Mutating a nanobody against a bacterial carbonic anhydrase

The target was a bacterial carbonic anhydrase: MQCACCAPVAAAAASLPSSLRAAPSKKTDLTAEQALQVLRDGNKAFVENRPKKVISDGKRRLELALGQTPFVILVSCSDSRVPPELLFGRGLGEMFIVRNAGNTVDTTALGSIEYAVSQLGVPLVVVMGHESCGAVAAAVSVVEQNAFFPGAIGAMIEPIVPAVLTAKSKGGEDLLAASVKANVKRTVDRLRGASEPALLEPLRGGSCRVVGAYYTLKDGKVDFFDV

The starting nanobody, numbered sequentially along its chain, was: EVQLVESGGGLVKPGGSLRLSCAASGFTSSIKFMAWFRQAPGKEREFVSAIEISGITPYARSVKGRFTISRDNAKNSLYLQMNSLRAEDTAVYYCAASTRGKFLLSRKDFDYWGQGTLVTVSS

Predicted complex (target, then binder):
Amino acid sequence: MQCACCAPVAAAAASLPSSLRAAPSKKTDLTAEQALQVLRDGNKAFVENRPKKVISDGKRRLELALGQTPFVILVSCSDSRVPPELLFGRGLGEMFIVRNAGNTVDTTALGSIEYAVSQLGVPLVVVMGHESCGAVAAAVSVVEQNAFFPGAIGAMIEPIVPAVLTAKSKGGEDLLAASVKANVKRTVDRLRGASEPALLEPLRGGSCRVVGAYYTLKDGKVDFFDV
Amino acid sequence: EVQLVESGGGLVKPGGSLRLSCAASGFTSSIKFMAWFRQAPGKEREFVSAIEISGITPYARSVKGRFTISRDNAKNSLYLQMNSLRAEDTAVYYCAASTRGKFLLSRKDFDYWGQGTLVTVSS
Repeated sequence: MQCACCAPVAAAAASLPSSLRAAPSKKTDLTAEQALQVLRDGNKAFVENRPKKVISDGKRRLELALGQTPFVILVSCSDSRVPPELLFGRGLGEMFIVRNAGNTVDTTALGSIEYAVSQLGVPLVVVMGHESCGAVAAAVSVVEQNAFFPGAIGAMIEPIVPAVLTAKSKGGEDLLAASVKANVKRTVDRLRGASEPALLEPLRGGSCRVVGAYYTLKDGKVDFFDV
Repeated sequence: EVQLVESGGGLVKPGGSLRLSCAASGFTSSIKFMAWFRQAPGKEREFVSAIEISGITPYARSVKGRFTISRDNAKNSLYLQMNSLRAEDTAVYYCAASTRGKFLLSRKDFDYWGQGTLVTVSS
């Protein structure tokens, strides 16, 4: 059936009056700065224990069956303590989400980011790490203890190791927290340096921004430390 | 408190095998990780392998593919199967337990320790 991500009928629709064409694709009207402010306000409400009521009723579901217009793609950890919609007070259709242990960007994650930016028109990419991340802690033990994790878990952790090395070279007291932030920063820098037109053109043109964030479990606060 | 008692050490020829055991007693319900460390003469105590309660099992690269850690929750016992033993595996082997939930596998991250069992691999 029809969805906004699959509406490639523009060429066929050009031969008809606009009132008779397939439903036009939509994208959010928010700028990157406005999208970021929506996230900051939502997280403030979460921290203050005043989360906004979200609309998830049947009417909203019918609207979304016609297509989606998210205002952000978020790369965050799969950690069960880090549920993005709850942290930012968002409902159905508002966020495009990639989650994995350690909030890393492999080929599949990169494809989702490119799709959200180029096809869905999201103005904001957020990479968010979090306090006490287990995957980053495992990467720290690879560096500090020469640990080897068997199977796919080891492969998942290895891309984090360079960030741990960078964090270690700076010599702070809390290597885990520094490594979480370095992992976010490394990922943000790689996305900002993308050569693929799907990301390069929106980033150069200013229609999309990539930012980095850190979620503190204890107080619920998201710090956008790399904007 | 948690008490840990190792057993199974001994003398073995290069290429041989040995199985270490560690019996845990006391307030074992708070344990998040159990691990094996070892200390060779003149060296610092080093990480060998750990097992988290969920079954994730990191190993030191020096023992990868040769050693296998396992746990019997019903018996509160930790095991280390050591195959293809080499002279450099000669050390006192220690059982350790941690009540903290992070994969920070430094000696400092473990709260409880056994007295050790000697493994000698004769050249």

All structures and changes in binding described here were predicted by computer, and none was measured in the laboratory.

Round 1 made three mutations in the starting binder, which served as the first reference: T57W in CDR2, with L105M and S106H in CDR3. Leu105 had rested against target Ser141, while Thr57 grazed target Phe148 and Pro150, and Ser106 grazed target Gln145. Under these mutations, the interface was predicted to become much weaker. No reliable binding arrangement emerged, and the loss could not be assigned to any one change.

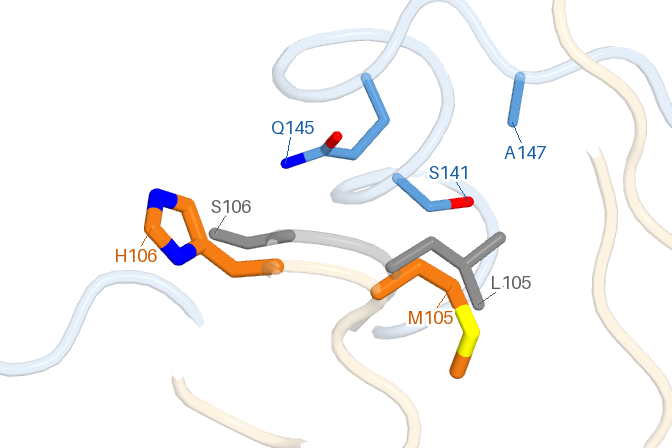
L105M and S106H, with old side chains in gray, new ones in orange, and target Ser141, Gln145 and Ala147 in blue. Dashes in these pictures mark polar contacts in a single prediction; the text counts only contacts that most of the models share.

Round 2 tried P58A in CDR2, where the proline had packed against target Phe149. Following this mutation, the complex showed improved predicted binding, and the design became the reference. Ala58 still met Phe149. Elsewhere, binder Tyr59 gained contact with target Pro150 and binder Leu105 with target Gln145, while binder Phe103 lost target Ala138. Removing the rigid proline may have let the binder settle differently.

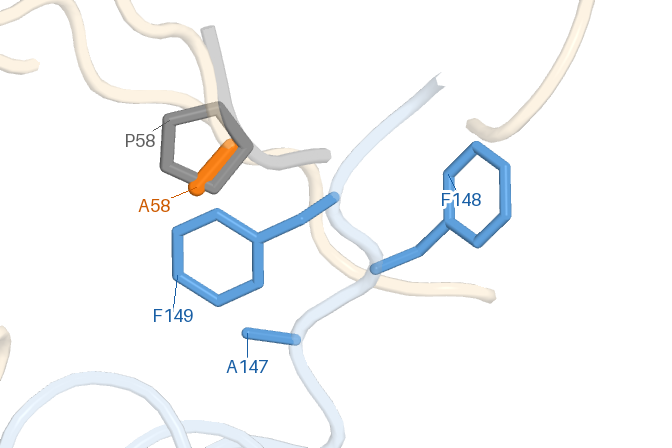
P58A beside target Ala147, Phe148 and Phe149.

Round 3 introduced L105A, shortening the leucine that lay against target Ser141 and Gln145. Against the reference, it was expected to lose heavily on binding. The binder could no longer be placed with confidence, perhaps because a methyl group was too short to reach across this part of the target helix.

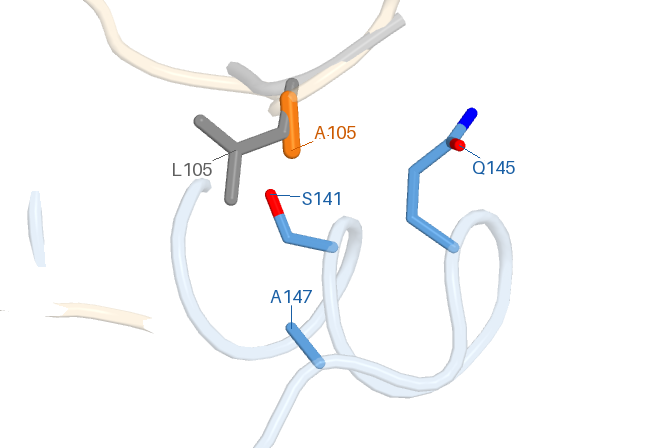
L105A with target Ser141, Gln145 and Ala147.

Round 4 tested T57I, at a threonine that only brushed target Phe148, Phe149 and Pro150. The bottom line was essentially unaffected predicted binding, so the reference stayed. Isoleucine made the same glancing contacts, suggesting that the threonine hydroxyl contributed little.

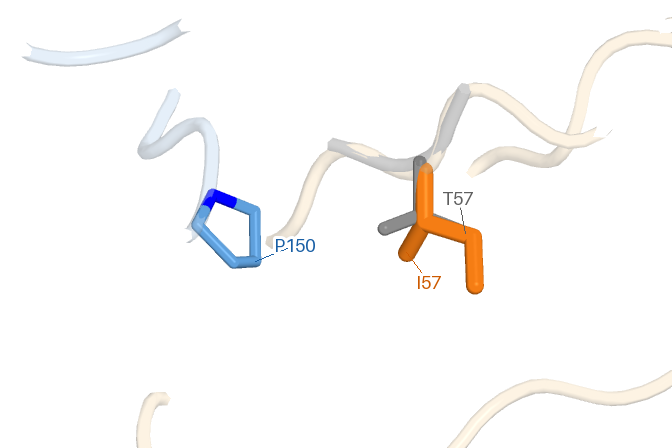
T57I near target Pro150.

Round 5 used L105I, exchanging the leucine on target Ser141 and Gln145 for its isomer. Compared with the reference, this was predicted to reduce affinity sharply, and no dependable complex was obtained. Isoleucine matches leucine in size and hydrophobicity but branches nearer the backbone, so shape probably mattered here.

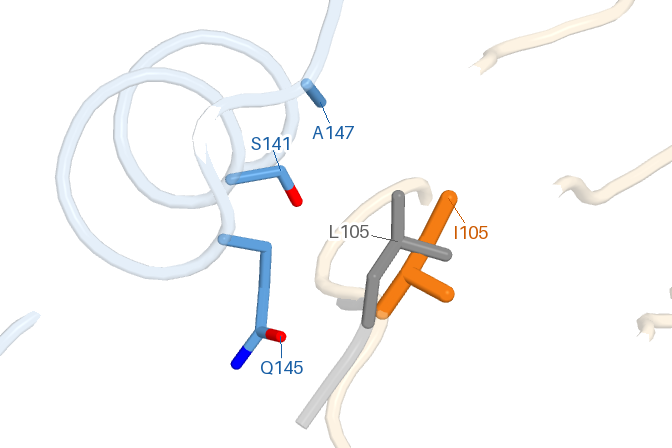
L105I alongside target Ser141, Gln145 and Ala147.

Round 6 combined I56F, F103R and L105Q. Binder Ile56 had contacted target Ile153, Phe103 had met target Phe149, and Leu105 had lain on target Ser141 and Gln145. Under this combination, the modelled interface became far weaker, and the binder's position was uncertain. Enlarging one hydrophobic side chain while making two others charged or polar could have disturbed packing in several ways, which this round could not separate.

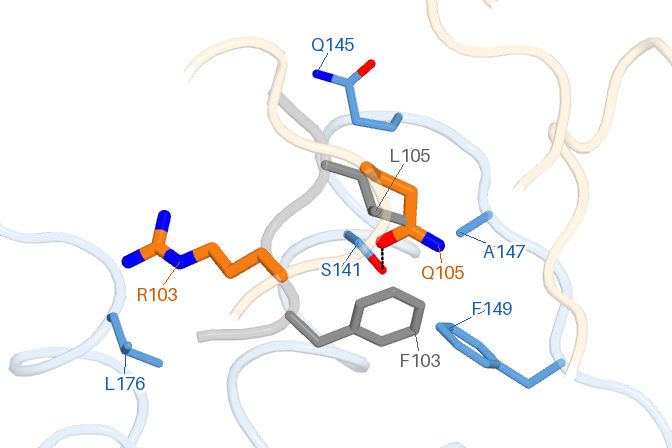
L105Q and F103R with target Ser141, Gln145, Ala147, Phe149 and Leu176.

Round 7 brought together Y59R, L104F and S106D. Tyr59 had formed a backbone-to-backbone hydrogen bond with target Phe148 and leaned on target Pro150. Leu104 had sat against target Ala137 and Val140, and Ser106 had skimmed target Gln145. Following these mutations, predicted binding was severely impaired, leaving no trustworthy contacts to inspect. Either new charge, or the bulkier ring at position 104, might have been responsible.

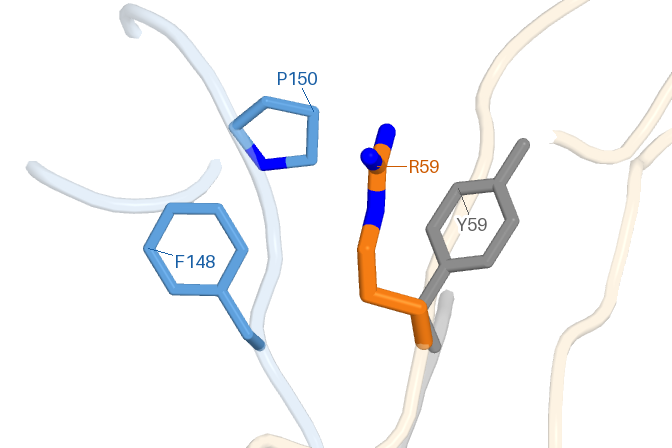
Y59R beside target Phe148 and Pro150.

Round 8 changed consecutive CDR2 residues with T57A, A58Y and Y59V. Thr57 had lightly touched the target loop from Phe148 to Pro150. Along that loop, binder Ala58 had met Phe149, and binder Tyr59 had engaged Phe148 and Pro150. Against the reference, the trio likely lost by a wide margin in predicted binding, and no convincing placement was found. Tyrosine may have crowded position 58, or valine may have covered Pro150 poorly, but neither was tested alone.

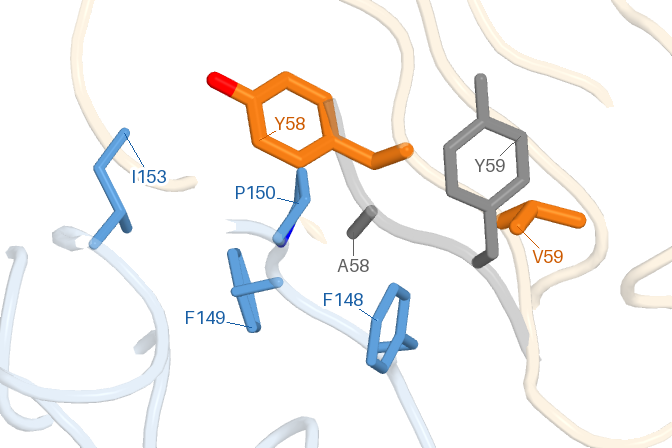
A58Y and Y59V with target Phe148, Phe149, Pro150 and Ile153.

Round 9 tried L105R at the leucine contacting target Ser141 and Gln145. The bottom line was much poorer predicted binding, with no reliable docking position. Although both target residues are polar, a long, charged side chain apparently could not replace the close fit of leucine.

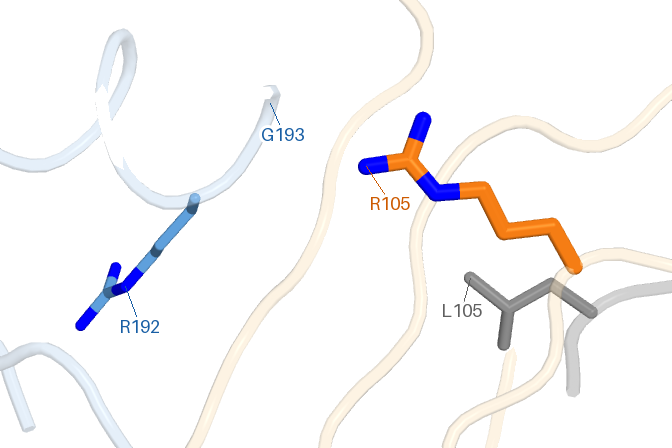
L105R, with the old binder laid onto the new pose and target Arg192 and Gly193 drawn.

Round 10 made S54G, at a CDR2 serine with no consistent target contact. Compared with the reference, it was predicted to roughly preserve affinity, and it was not kept. Gly54 also lacked a steady partner. Binder Phe103 gained a backbone hydrogen bond to target Ser141, but that extra contact brought no evident benefit.

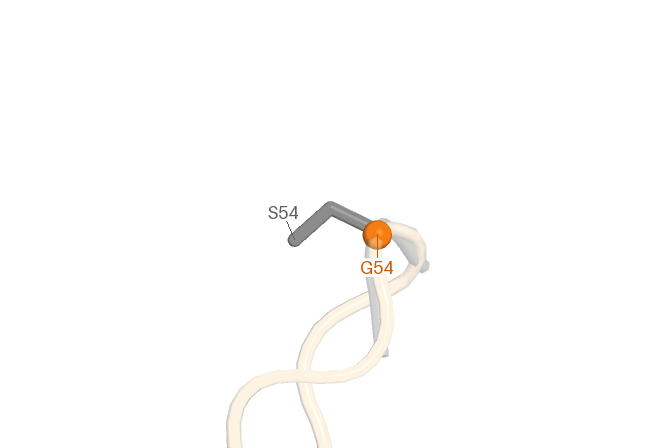
S54G, with no target residue close enough to be drawn.

Round 11 introduced L104D, where leucine had nestled against target Ala137 and Val140. Under this mutation, the interface was expected to become far weaker, and the complex could not be modelled confidently. A likely reason was the cost of taking a carboxylate out of water to face nonpolar side chains.

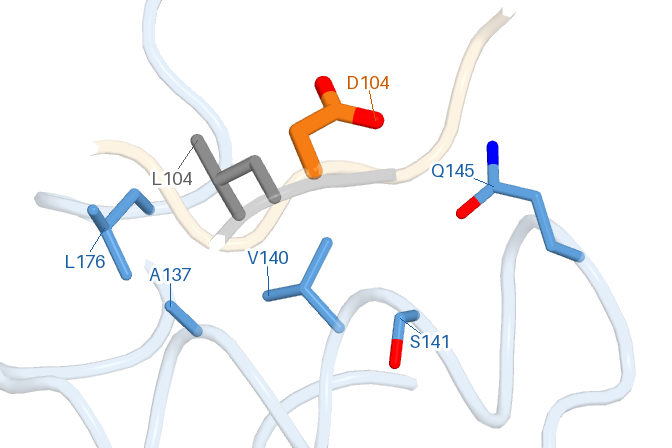
L104D among target Ala137, Val140, Ser141, Gln145 and Leu176.

Round 12 tested L104V at the same leucine on target Ala137 and Val140. Following the change, computed binding was greatly impaired, again without a dependable structure. Being nonpolar was therefore not sufficient. Valine and aspartate may both have lacked the hydrophobic reach of leucine.

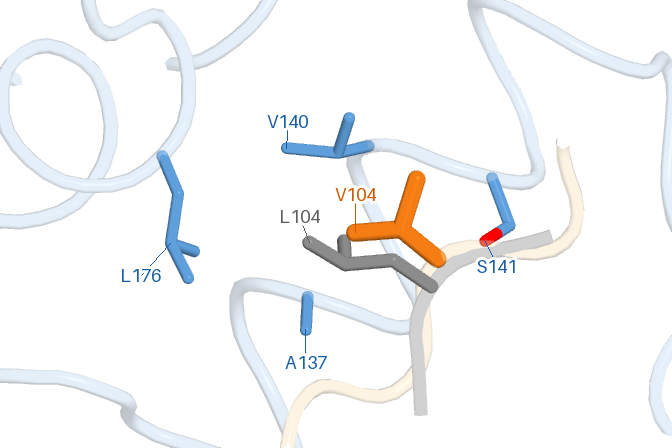
L104V with target Ala137, Val140, Ser141 and Leu176.

Round 13 made K102L in CDR3, where lysine had packed against target Ser132 and Leu176. Against the reference, it was predicted to win on binding by a wide margin, and it became the new reference. Leu102 kept the Ser132 contact and met target Ala137 in place of Leu176. It plausibly extended the hydrophobic patch formed by binder residues 103 to 105, while removing a charge that was costly to bury.

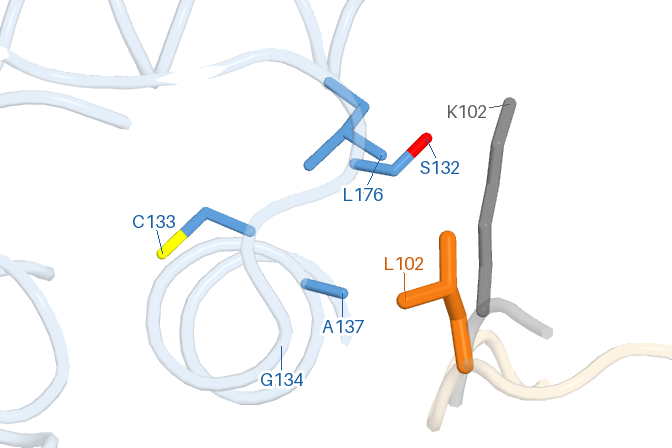
K102L near target Ser132, Cys133, Gly134, Ala137 and Leu176.

Round 14 revisited T57I in this new background, where Thr57 still grazed target Phe148, Phe149 and Pro150. The bottom line was little change in predicted binding, and the reference stood. Ile57 touched the same residues just as lightly. Binder Ile56 gained packing with target Phe149, while binder Arg61 lost a hydrogen bond to target Asn146, changes that may have been minor or offsetting.

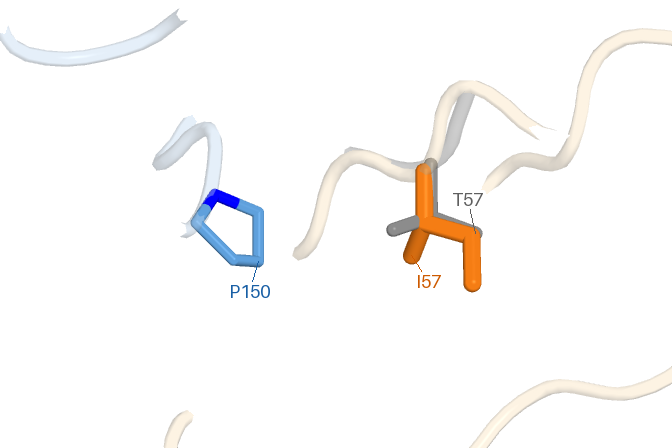
T57I next to target Pro150.

Round 15 combined F33L in CDR1 with T57I and S106A. Phe33 had made no steady target contact, Thr57 had brushed target residues 148 to 150, and Ser106 had just reached target Gln145. Compared with the reference, the set was predicted to enhance affinity, and all three mutations were carried forward. Leu33 found no steady partner, and Ile57 and Ala106 kept the same faint contacts, so the contacts did not explain the gain. T57I alone had been neutral, which pointed to the other mutations or to a joint effect.

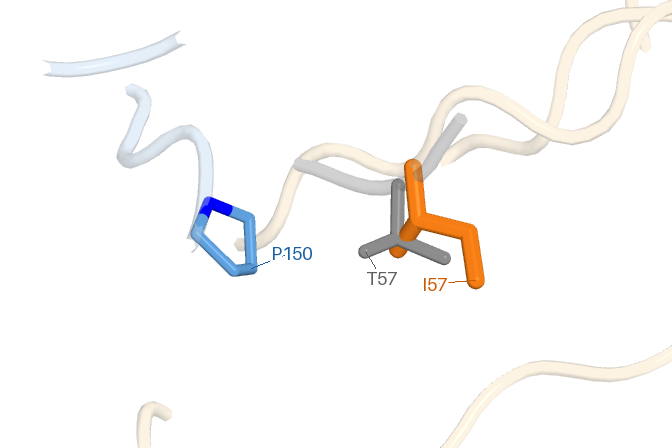
T57I shown with target Pro150.

Round 16 tried T99L, at a CDR3 threonine without a lasting target contact. Under this mutation, the predicted interface became neither appreciably stronger nor weaker, and the reference was retained. Leu99 did not engage the target either, so its added hydrophobic surface probably went unused.

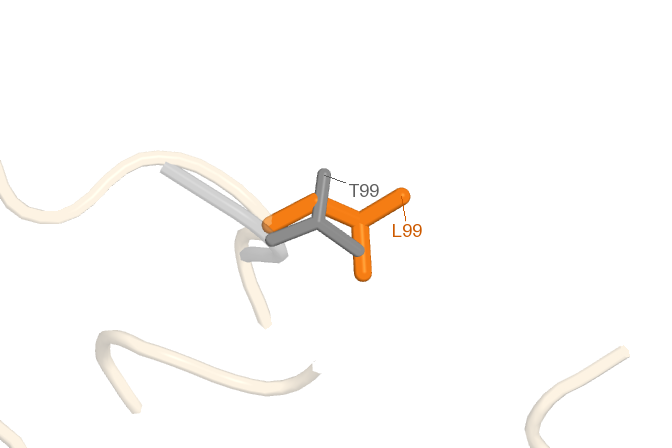
T99L, with no target residue near enough to show.

The best design came from round 15 and carried F33L, T57I, P58A, K102L and S106A. It had a confidently modelled interface and was predicted to bind far better than the start. Its sequence was: EVQLVESGGGLVKPGGSLRLSCAASGFTSSIKLMAWFRQAPGKEREFVSAIEISGIIAYARSVKGRFTISRDNAKNSLYLQMNSLRAEDTAVYYCAASTRGLFLLARKDFDYWGQGTLVTVSS

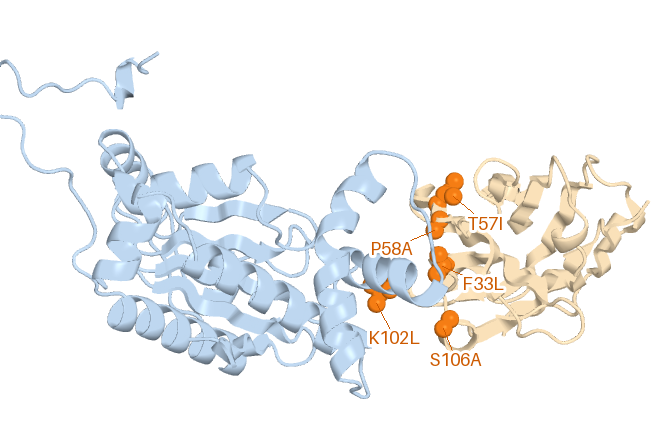
The whole final complex, with the target in pale blue, the binder in pale orange, and side chains that differ from the start as orange spheres.

Overall, the predictions favored a hydrophobic CDR3 stretch laid against the target helix and its adjoining loop. Binder Leu102 met target Ser132 and Ala137, Phe103 met target Ala138 and Phe149, Leu104 met target Ala137 and Val140, and Leu105 met target Ser141 and Gln145. Leucine was strongly preferred to lysine at 102, and every design that replaced it at 104 or 105 fared far worse. Shorter, beta-branched and charged side chains were the ones most clearly to avoid at those two positions.

The predictions also favored a close fit along target residues 145 to 153, with alanine preferred to proline at binder position 58. Binder Tyr59 and Arg61 made backbone hydrogen bonds to target Phe148 and Asn146 respectively, supported by packing from binder Phe47, Ile56 and Lys64, although none of these five was mutated alone. Binder positions 54, 57 and 99 tolerated the single mutations tried without benefiting. The favored binder thus kept a small side chain at 58, preserved the neighboring backbone pairing, and presented leucines at 102, 104 and 105.